# Designing a nanobody against a bacterial histidine triad nucleotide-binding protein

The starting design is a nanobody that meets its target, a bacterial histidine triad nucleotide-binding protein, with all three CDR loops and part of its framework.

Target: MGCLFCNIINGKTPATKVYEDDTVFAFEDIHPQAPVHVLIVPKIHAERIEDLNSNNSFMMADVFLAVKEVAKIKGIDQKGYRVIINNGKSSGQVIWHIHVHVLGGKDNLGPMLLR

Starting design: QVQLQESGGGLVQPGGSLRLSCIASGRTFSILIIGWFRQVPGKERTFVSGITLARGTTYYVNSVKGRFTISRDRAKNTVYLQMNSLKPEDTAVYYCAAWERGGPFIYWGQGTQVTVSS

Here is the predicted structure of the unmutated complex.
Amino acid sequence: MGCLFCNIINGKTPATKVYEDDTVFAFEDIHPQAPVHVLIVPKIHAERIEDLNSNNSFMMADVFLAVKEVAKIKGIDQKGYRVIINNGKSSGQVIWHIHVHVLGGKDNLGPMLLR
Amino acid sequence: QVQLQESGGGLVQPGGSLRLSCIASGRTFSILIIGWFRQVPGKERTFVSGITLARGTTYYVNSVKGRFTISRDRAKNTVYLQMNSLKPEDTAVYYCAAWERGGPFIYWGQGTQVTVSS
Repeated sequence: MGCLFCNIINGKTPATKVYEDDTVFAFEDIHPQAPVHVLIVPKIHAERIEDLNSNNSFMMADVFLAVKEVAKIKGIDQKGYRVIINNGKSSGQVIWHIHVHVLGGKDNLGPMLLR
Repeated sequence: QVQLQESGGGLVQPGGSLRLSCIASGRTFSILIIGWFRQVPGKERTFVSGITLARGTTYYVNSVKGRFTISRDRAKNTVYLQMNSLKPEDTAVYYCAAWERGGPFIYWGQGTQVTVSS
């Protein structure tokens, strides 16, 4: 019916909060693929990068600044982490609200880009 | 439902100043940000400045940094845009806009004309 991530932002669906400011909400992925797997979302709803425009794009910098805060909170800022945006069906996007994955907490996350 | 009412536009000489006001009314509890866009005829609206209602975090496009200051009066549900050192390229219709938490909706005011001309 509604967007799952909007419901989490509005407190209608429980999630384990990691970070929140005026424009960004970050929470634990319930099916983690690394010891640290956090989702970071803008509080304004947009489904895909293609839905960003001059009206709603100005806070996307806040999303990337939140990556830095989440990495610090999770203790992965020094060793490093992976940032992923799955955009559209071919990337495997299943929740239609722009979200950034932060993955870390292991010595080797393995390659995503093969030669 | 949220209503936005702008005021404060007008005619001013280059280098002059204007202060725009936007009063929000209705169901404002879900509003995350109030801000300003401007539109020149034949072009789409472009973002100018915004402020979060909770903590007052501000956003500016580069072309207005140092000249425009956005502020809010939470008690009056009012956002102000102080425009200093105005230039002819600042001439536009200025629209107040409000963004809803956890939703795609943007509410728009009706616009106020700002003209910078000698």

Numbering is sequential along each chain, not an antibody scheme. The binder's CDR3 runs along target Lys43 to His45, CDR2 meets target Asp22 and Asp62, and residues from all three loops gather around target Phe58. All structures and binding effects here are computed predictions, not laboratory measurements. Substitutions are always in the binder and are made on the best design so far.

## Round 1

Problem: Glycine goes in place of Arg55, which salt-bridges target Asp22, and threonine in place of Phe105, which has no stable contact. Does predicted binding go down?

Solution: No, it goes up, and both substitutions are kept. Gly55 retains a backbone hydrogen bond to target Asp22, Thr105 makes no lasting contact, and binder Gly102 gains a hydrogen bond to target Asn10. The salt bridge appears dispensable.

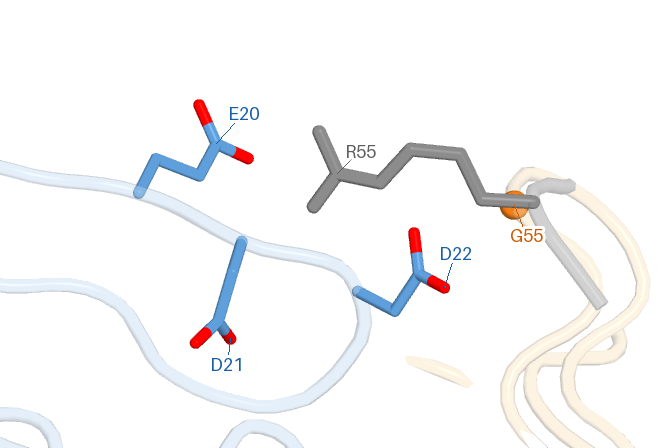
Glycine in place of Arg55 near target Asp21 and Asp22, with the old side chain gray, the new residue orange and the target blue. The close-ups each come from a single predicted structure, whose polar contacts are dashed; the discussion ignores those that don't recur across predictions.

## Round 2

Problem: Phenylalanine goes in place of Tyr59, which touches target Phe58 and hydrogen-bonds Asp62, and leucine in place of Gly103, whose backbone pairs with that of target His45. Does this undermine the best design so far?

Solution: Yes, predicted binding is far worse, with no reliable pose. Losing the hydroxyl or crowding the backbone pairing could be responsible.

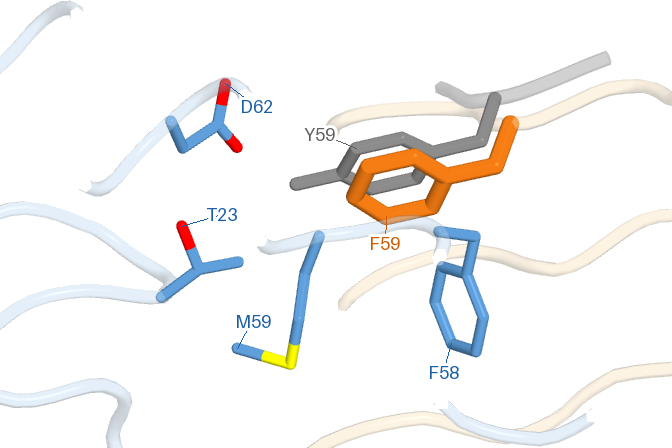
Phenylalanine in place of Tyr59, near target Phe58 and Asp62.

## Round 3

Problem: Binder Tyr59 contacts target Phe58 and Asp62, while Gly102 hydrogen-bonds target Asn10 and Lys43. True or false: valine in place of Tyr59, with glutamate in place of Gly102, would favor binding.

Solution: False; the prediction strongly disfavors it, and no clear pose emerges. Valine may be too short, and glutamate may not fit where the backbones meet.

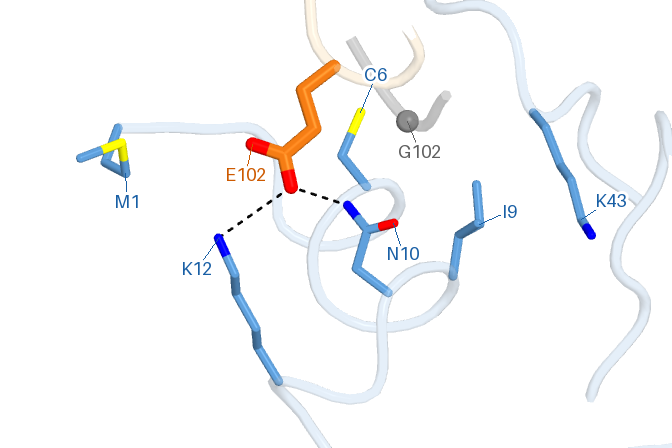
Glutamate in place of Gly102, near target Asn10 and Lys43.

## Round 4

Problem: At those same contacts, phenylalanine goes in place of Tyr59 and serine in place of Gly102. Does predicted binding fall?

Solution: Yes, sharply, leaving the pose uncertain. Both changes are modest, suggesting that the tyrosine hydroxyl, the glycine or both matter greatly.

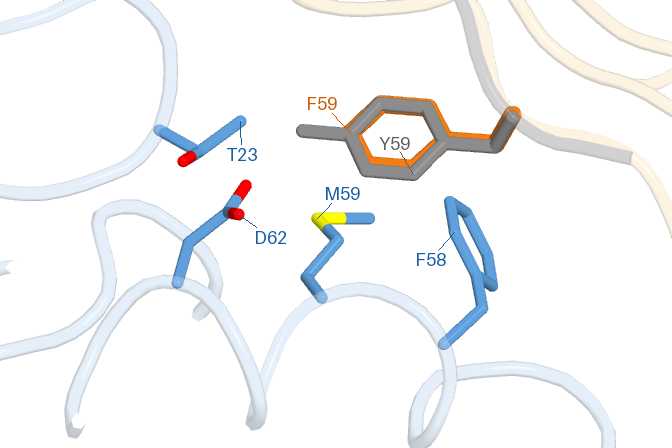
Phenylalanine in place of Tyr59, beside target Phe58, Met59 and Asp62.

## Round 5

Problem: Serine goes in place of Gly103, backbone partner of target His45, and lysine in place of Pro104, which rests against that histidine. Does this undermine the best design so far?

Solution: No, predicted binding improves, and both substitutions carry forward. Both contacts persist, though binder Gly102 loses its bond to target Asn10. The contacts do not explain the gain.

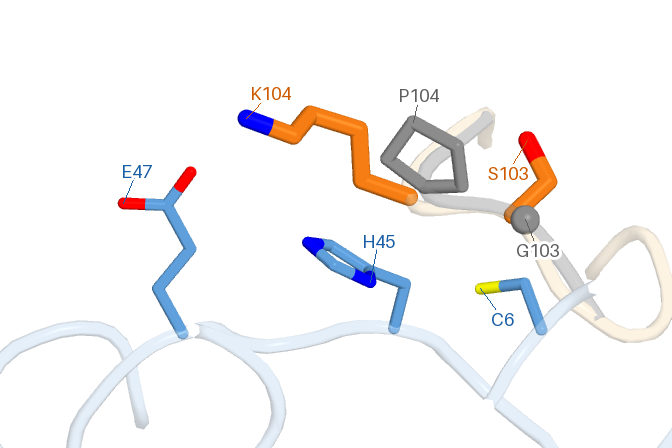
Serine in place of Gly103 and lysine in place of Pro104, near target His45 and Glu47.

## Round 6

Problem: Binder Leu32 touches target Lys43, while Arg101 touches target Ile9 and hydrogen-bonds Asn10. True or false: phenylalanine in place of Leu32, with leucine in place of Arg101, would favor binding.

Solution: False; modelled binding is much poorer. Phe32 additionally reaches target Ile44, and Leu101 lies against target Ile9 and Lys43. Leucine's side chain cannot hydrogen-bond, which may be the cost.

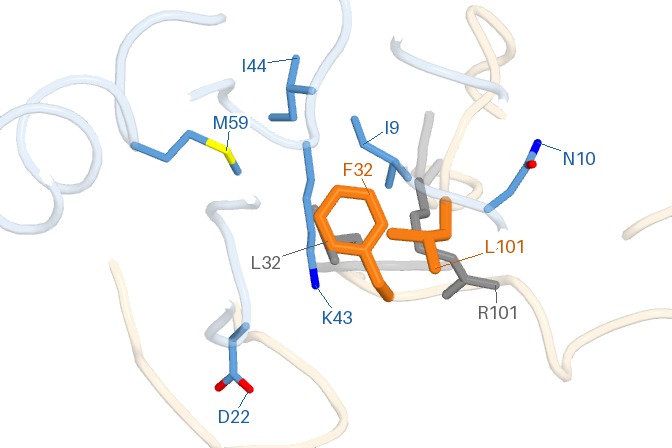
Phenylalanine in place of Leu32 and leucine in place of Arg101, near target Ile9, Asn10 and Lys43.

## Round 7

Problem: Glutamine goes in place of Glu100, which grazes target Ile44, and tyrosine in place of Arg101, partner of target Ile9 and Asn10. Does predicted binding go down?

Solution: Yes, a long way. Gln100 has no stable contact, and Tyr101 touches target Asn10 and Lys43 without hydrogen bonding. Binder Ser103 also loses its bond to target His45. These losses may outweigh a new salt bridge from Lys104 to target Glu47.

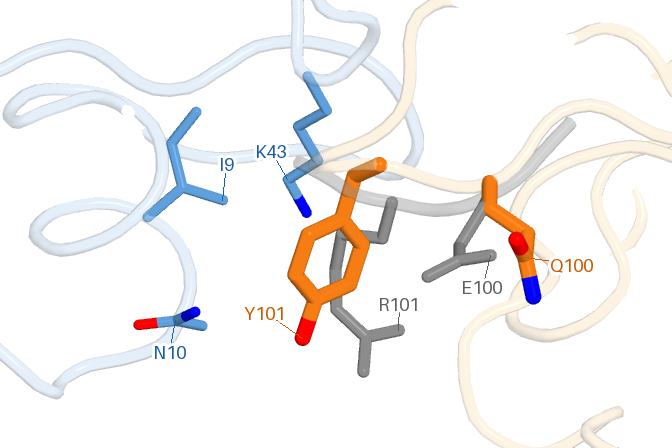
Glutamine in place of Glu100 and tyrosine in place of Arg101, near target Asn10 and Lys43.

## Round 8

Problem: Phenylalanine goes in place of Leu32, against target Lys43, and threonine in place of Gly55, whose backbone bonds target Asp22. Does this undercut the best design so far?

Solution: Yes, predicted binding suffers badly. Phe32 touches more of the target and Thr55 adds a hydrogen bond to Asp22, but binder Thr57 loses its own bond there, and Ile106 leaves target Asn55. The added bulk may displace neighbors.

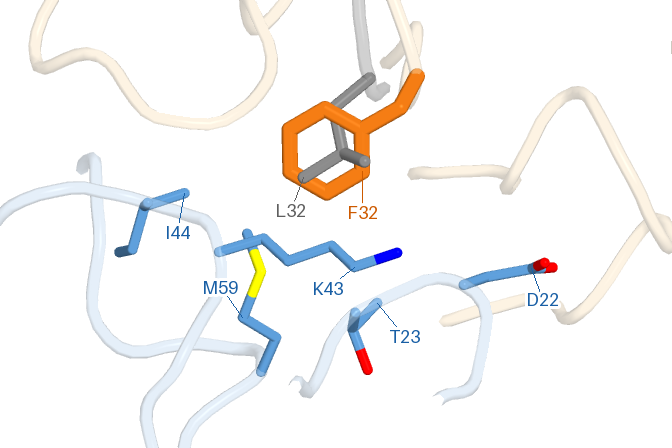
Phenylalanine in place of Leu32, near target Lys43, Ile44 and Met59.

## Round 9

Problem: Binder Gly56 brushes target Asp22, and Gly102 pairs with the backbone of target Lys43. True or false: glutamine in place of Gly56, with arginine in place of Gly102, would favor binding.

Solution: False; computed binding is far worse, without a dependable pose. Position 102 may lack room for a side chain, though glutamine could contribute.

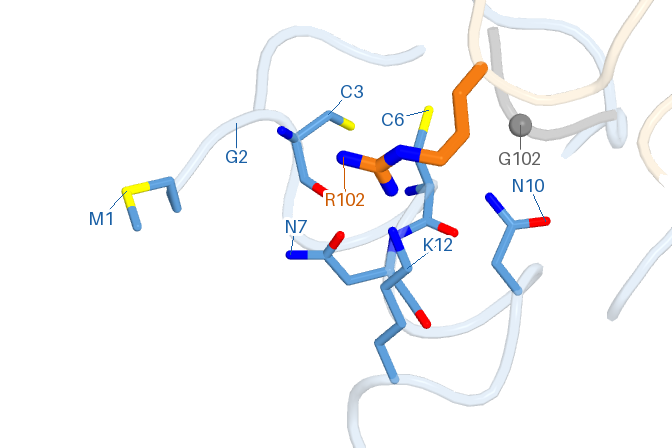
Arginine in place of Gly102, overlaid on the earlier design's pose near target Cys6 and Asn10.

## Round 10

Problem: Proline goes in place of Leu32, against target Lys43, and aspartate in place of Ser103, backbone partner of target His45. Does predicted binding drop?

Solution: Yes, steeply, and the binder cannot be placed with confidence. Proline may distort CDR1, or aspartate may upset the backbone pairing.

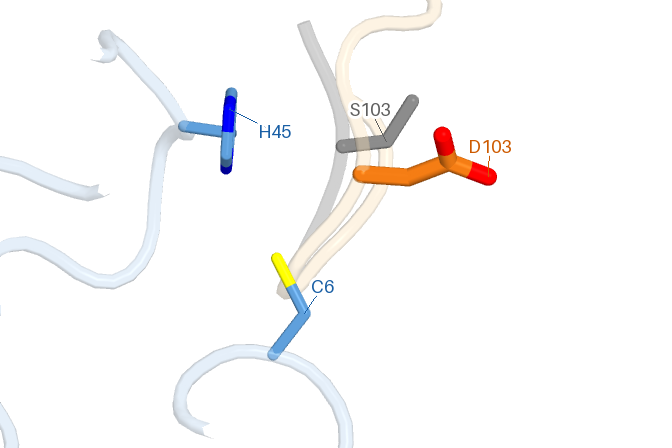
Aspartate in place of Ser103, near target Cys6 and His45.

## Round 11

Problem: Binder Gly55 and Ser103 make backbone bonds to target Asp22 and His45, respectively. Does valine in place of Gly55, with arginine in place of Ser103, undermine the best design so far?

Solution: Yes, predicted binding is much weaker. Val55 keeps its bond, but Arg103 only skims target Ile44 and His45, and Tyr59 no longer packs against target Asp62. New framework bonds to target Asn55 apparently cannot compensate.

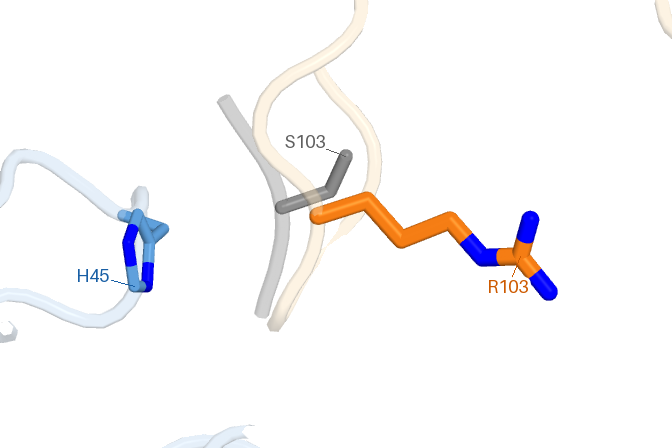
Arginine in place of Ser103, beside target His45.

## Round 12

Problem: Binder Ser103 pairs with target His45, and Ile106 rests on target Asn55. True or false: alanine in place of Ser103, with valine in place of Ile106, would favor binding.

Solution: False; it is predicted to be far worse. Ala103 loses the pairing, Val106 loses steady contact, and binder Trp99 loses its hydrogen bond to target Asn55. Alanine is smaller than serine, so bulk alone cannot explain what position 103 tolerates.

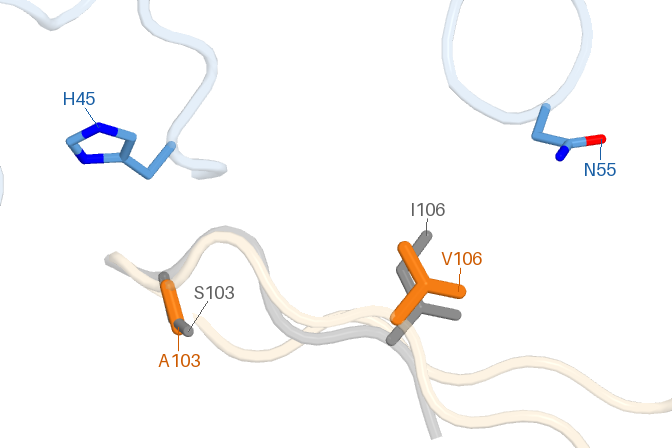
Alanine in place of Ser103 and valine in place of Ile106, near target His45 and Asn55.

## Round 13

Problem: Lysine goes in place of Gly55, bonded to target Asp22, and proline in place of Lys104, against target His45. Does predicted binding go down?

Solution: Yes, greatly. Both contacts survive and Lys55 leans on Asp22, but binder Arg101 now sits near the like-charged target Lys43, and Tyr59 leaves target Met59. Each substitution may undo an earlier gain.

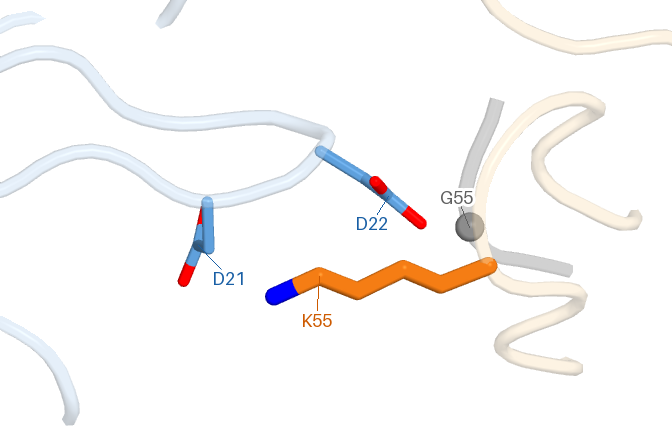
Lysine in place of Gly55, near target Asp21 and Asp22.

## Round 14

Problem: Binder Ser103 and Lys104 both contact target His45. Does glycine in place of Ser103, with glutamate in place of Lys104, undermine the best design so far?

Solution: Yes, modelled binding is far worse despite unchanged contacts. Glycine served at 103 earlier, so suspicion falls on glutamate, which nearby target Glu47 may repel.

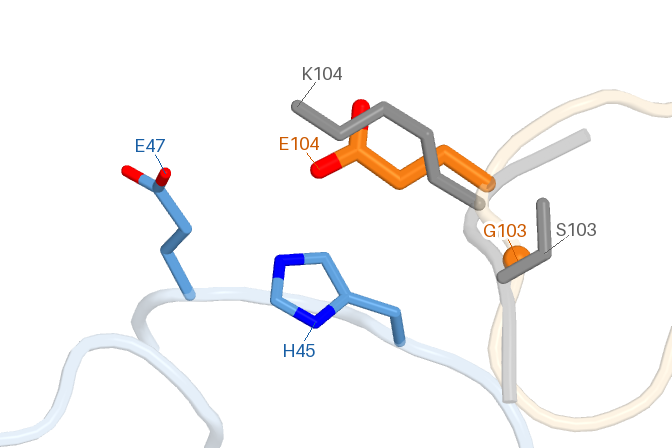
Glycine in place of Ser103 and glutamate in place of Lys104, near target His45 and Glu47.

## Round 15

Problem: Binder Trp99 touches target Ile44, Phe58 and Met59 and hydrogen-bonds the Asn55 backbone; Ser103 pairs with target His45. True or false: phenylalanine in place of Trp99, with glycine in place of Ser103, would favor binding.

Solution: True; predicted binding improves, and both are kept. Phe99 nestles against target Asn55, Asn56, Phe58 and Met59, and Gly103 preserves the pairing. Binder Thr57 gains a backbone bond to target Asp22, and Arg101 a salt bridge to target Glu20, although Ile106 leaves target Asn55. The smaller ring may let the loops settle better, but its effect is not isolated.

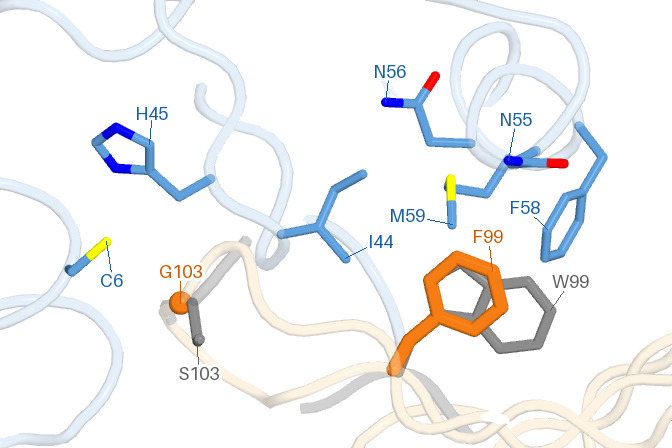
Phenylalanine in place of Trp99 and glycine in place of Ser103, near target His45, Asn55 and Phe58.

## Round 16

Problem: Valine goes in place of Tyr59, which contacts target Phe58, Met59 and Asp62, and alanine in place of Arg101, which bonds target Ile9, Asn10 and Glu20. Does predicted binding fall?

Solution: Yes, heavily. Val59 holds no stable contact, and Ala101 merely grazes target Asn10 and Lys43. Both seem too short to replace the lost polar interactions.

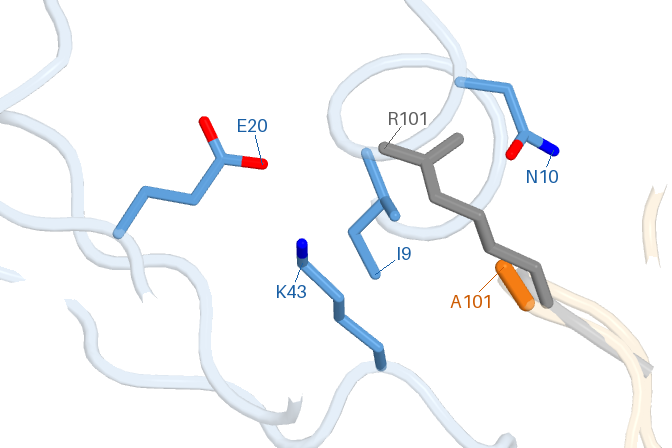
Alanine in place of Arg101, near target Ile9, Asn10 and Glu20.

## Round 17

Problem: Histidine goes in place of Gly102, bonded to target Asn10 and Lys43, and asparagine in place of Gly103, bonded to target His45. Does this undermine the best design so far?

Solution: Yes, predicted binding is far poorer, with no trustworthy pose. These side chains probably obstruct the close approach of the backbones.

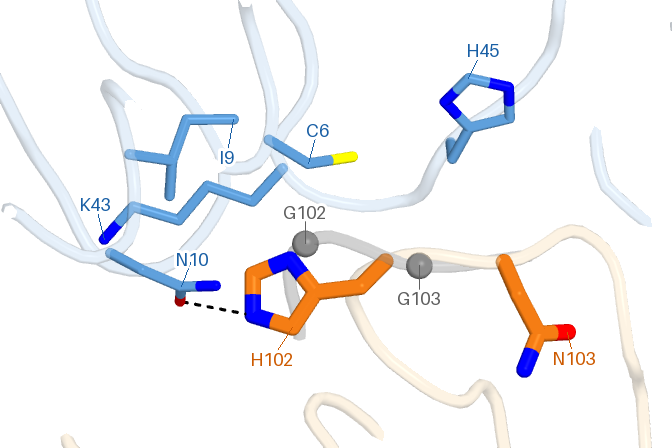
Histidine in place of Gly102 and asparagine in place of Gly103, near target Asn10, Lys43 and His45.

## Round 18

Problem: Binder Gly103 pairs with target His45, and Lys104 lies against it. True or false: glutamine in place of Gly103, with arginine in place of Lys104, would favor binding.

Solution: False; expected binding is much worse. Arg104 hydrogen-bonds target His45 and salt-bridges Glu47, but Gln103 loses the pairing, Thr57 its backbone bond to target Asp22, and Arg101 its bridge to target Glu20. The losses appear to outweigh the gains.

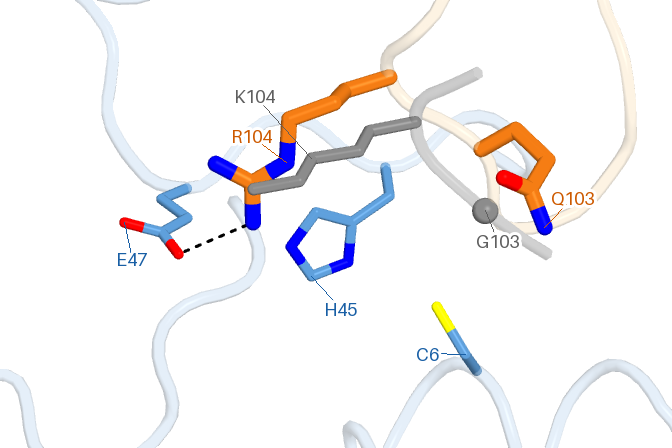
Glutamine in place of Gly103 and arginine in place of Lys104, near target His45 and Glu47.

## What this target wants

The best design overall comes from round 15 and is predicted to bind far better than the start, with a confidently modelled interface. Its substitutions are Gly55, Phe99, Lys104 and Thr105.

Final design: QVQLQESGGGLVQPGGSLRLSCIASGRTFSILIIGWFRQVPGKERTFVSGITLAGGTTYYVNSVKGRFTISRDRAKNTVYLQMNSLKPEDTAVYYCAAFERGGKTIYWGQGTQVTVSS

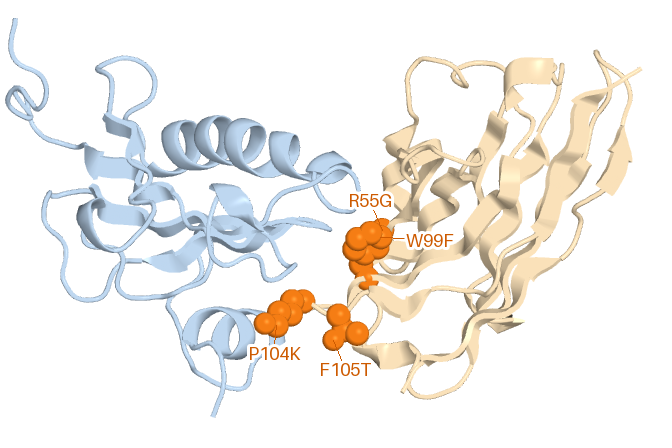
The final complex, with the target pale blue, the binder pale orange and side chains that differ from the start as orange spheres.

In CDR3, the predictions favor backbone pairing with target Lys43 and His45, using glycine at binder position 102 and glycine or serine at 103. Alongside these, they favor a long, positive Arg101 reaching target Ile9, Asn10 and Glu20, and Lys104 against target His45.

Around target Phe58 and Met59, they favor the aromatic rings of binder Phe99 and Tyr59, the latter also hydrogen-bonding target Asp62. Binder Thr52, Gly55 and Thr57 hold target Asp22 without a salt bridge, while Leu32 rests on target Lys43. The untested Ile33, Phe37, Phe47 and Trp108 of the binder cover target Phe58 and Asn55.

The predictions disfavor designs with side chains at 102, other residues at 103, glutamate at 104, added bulk at 55, or replacements for Leu32, Tyr59 or Arg101, even when new contacts appear. Because the substitutions came in pairs, each of these preferences is an inference.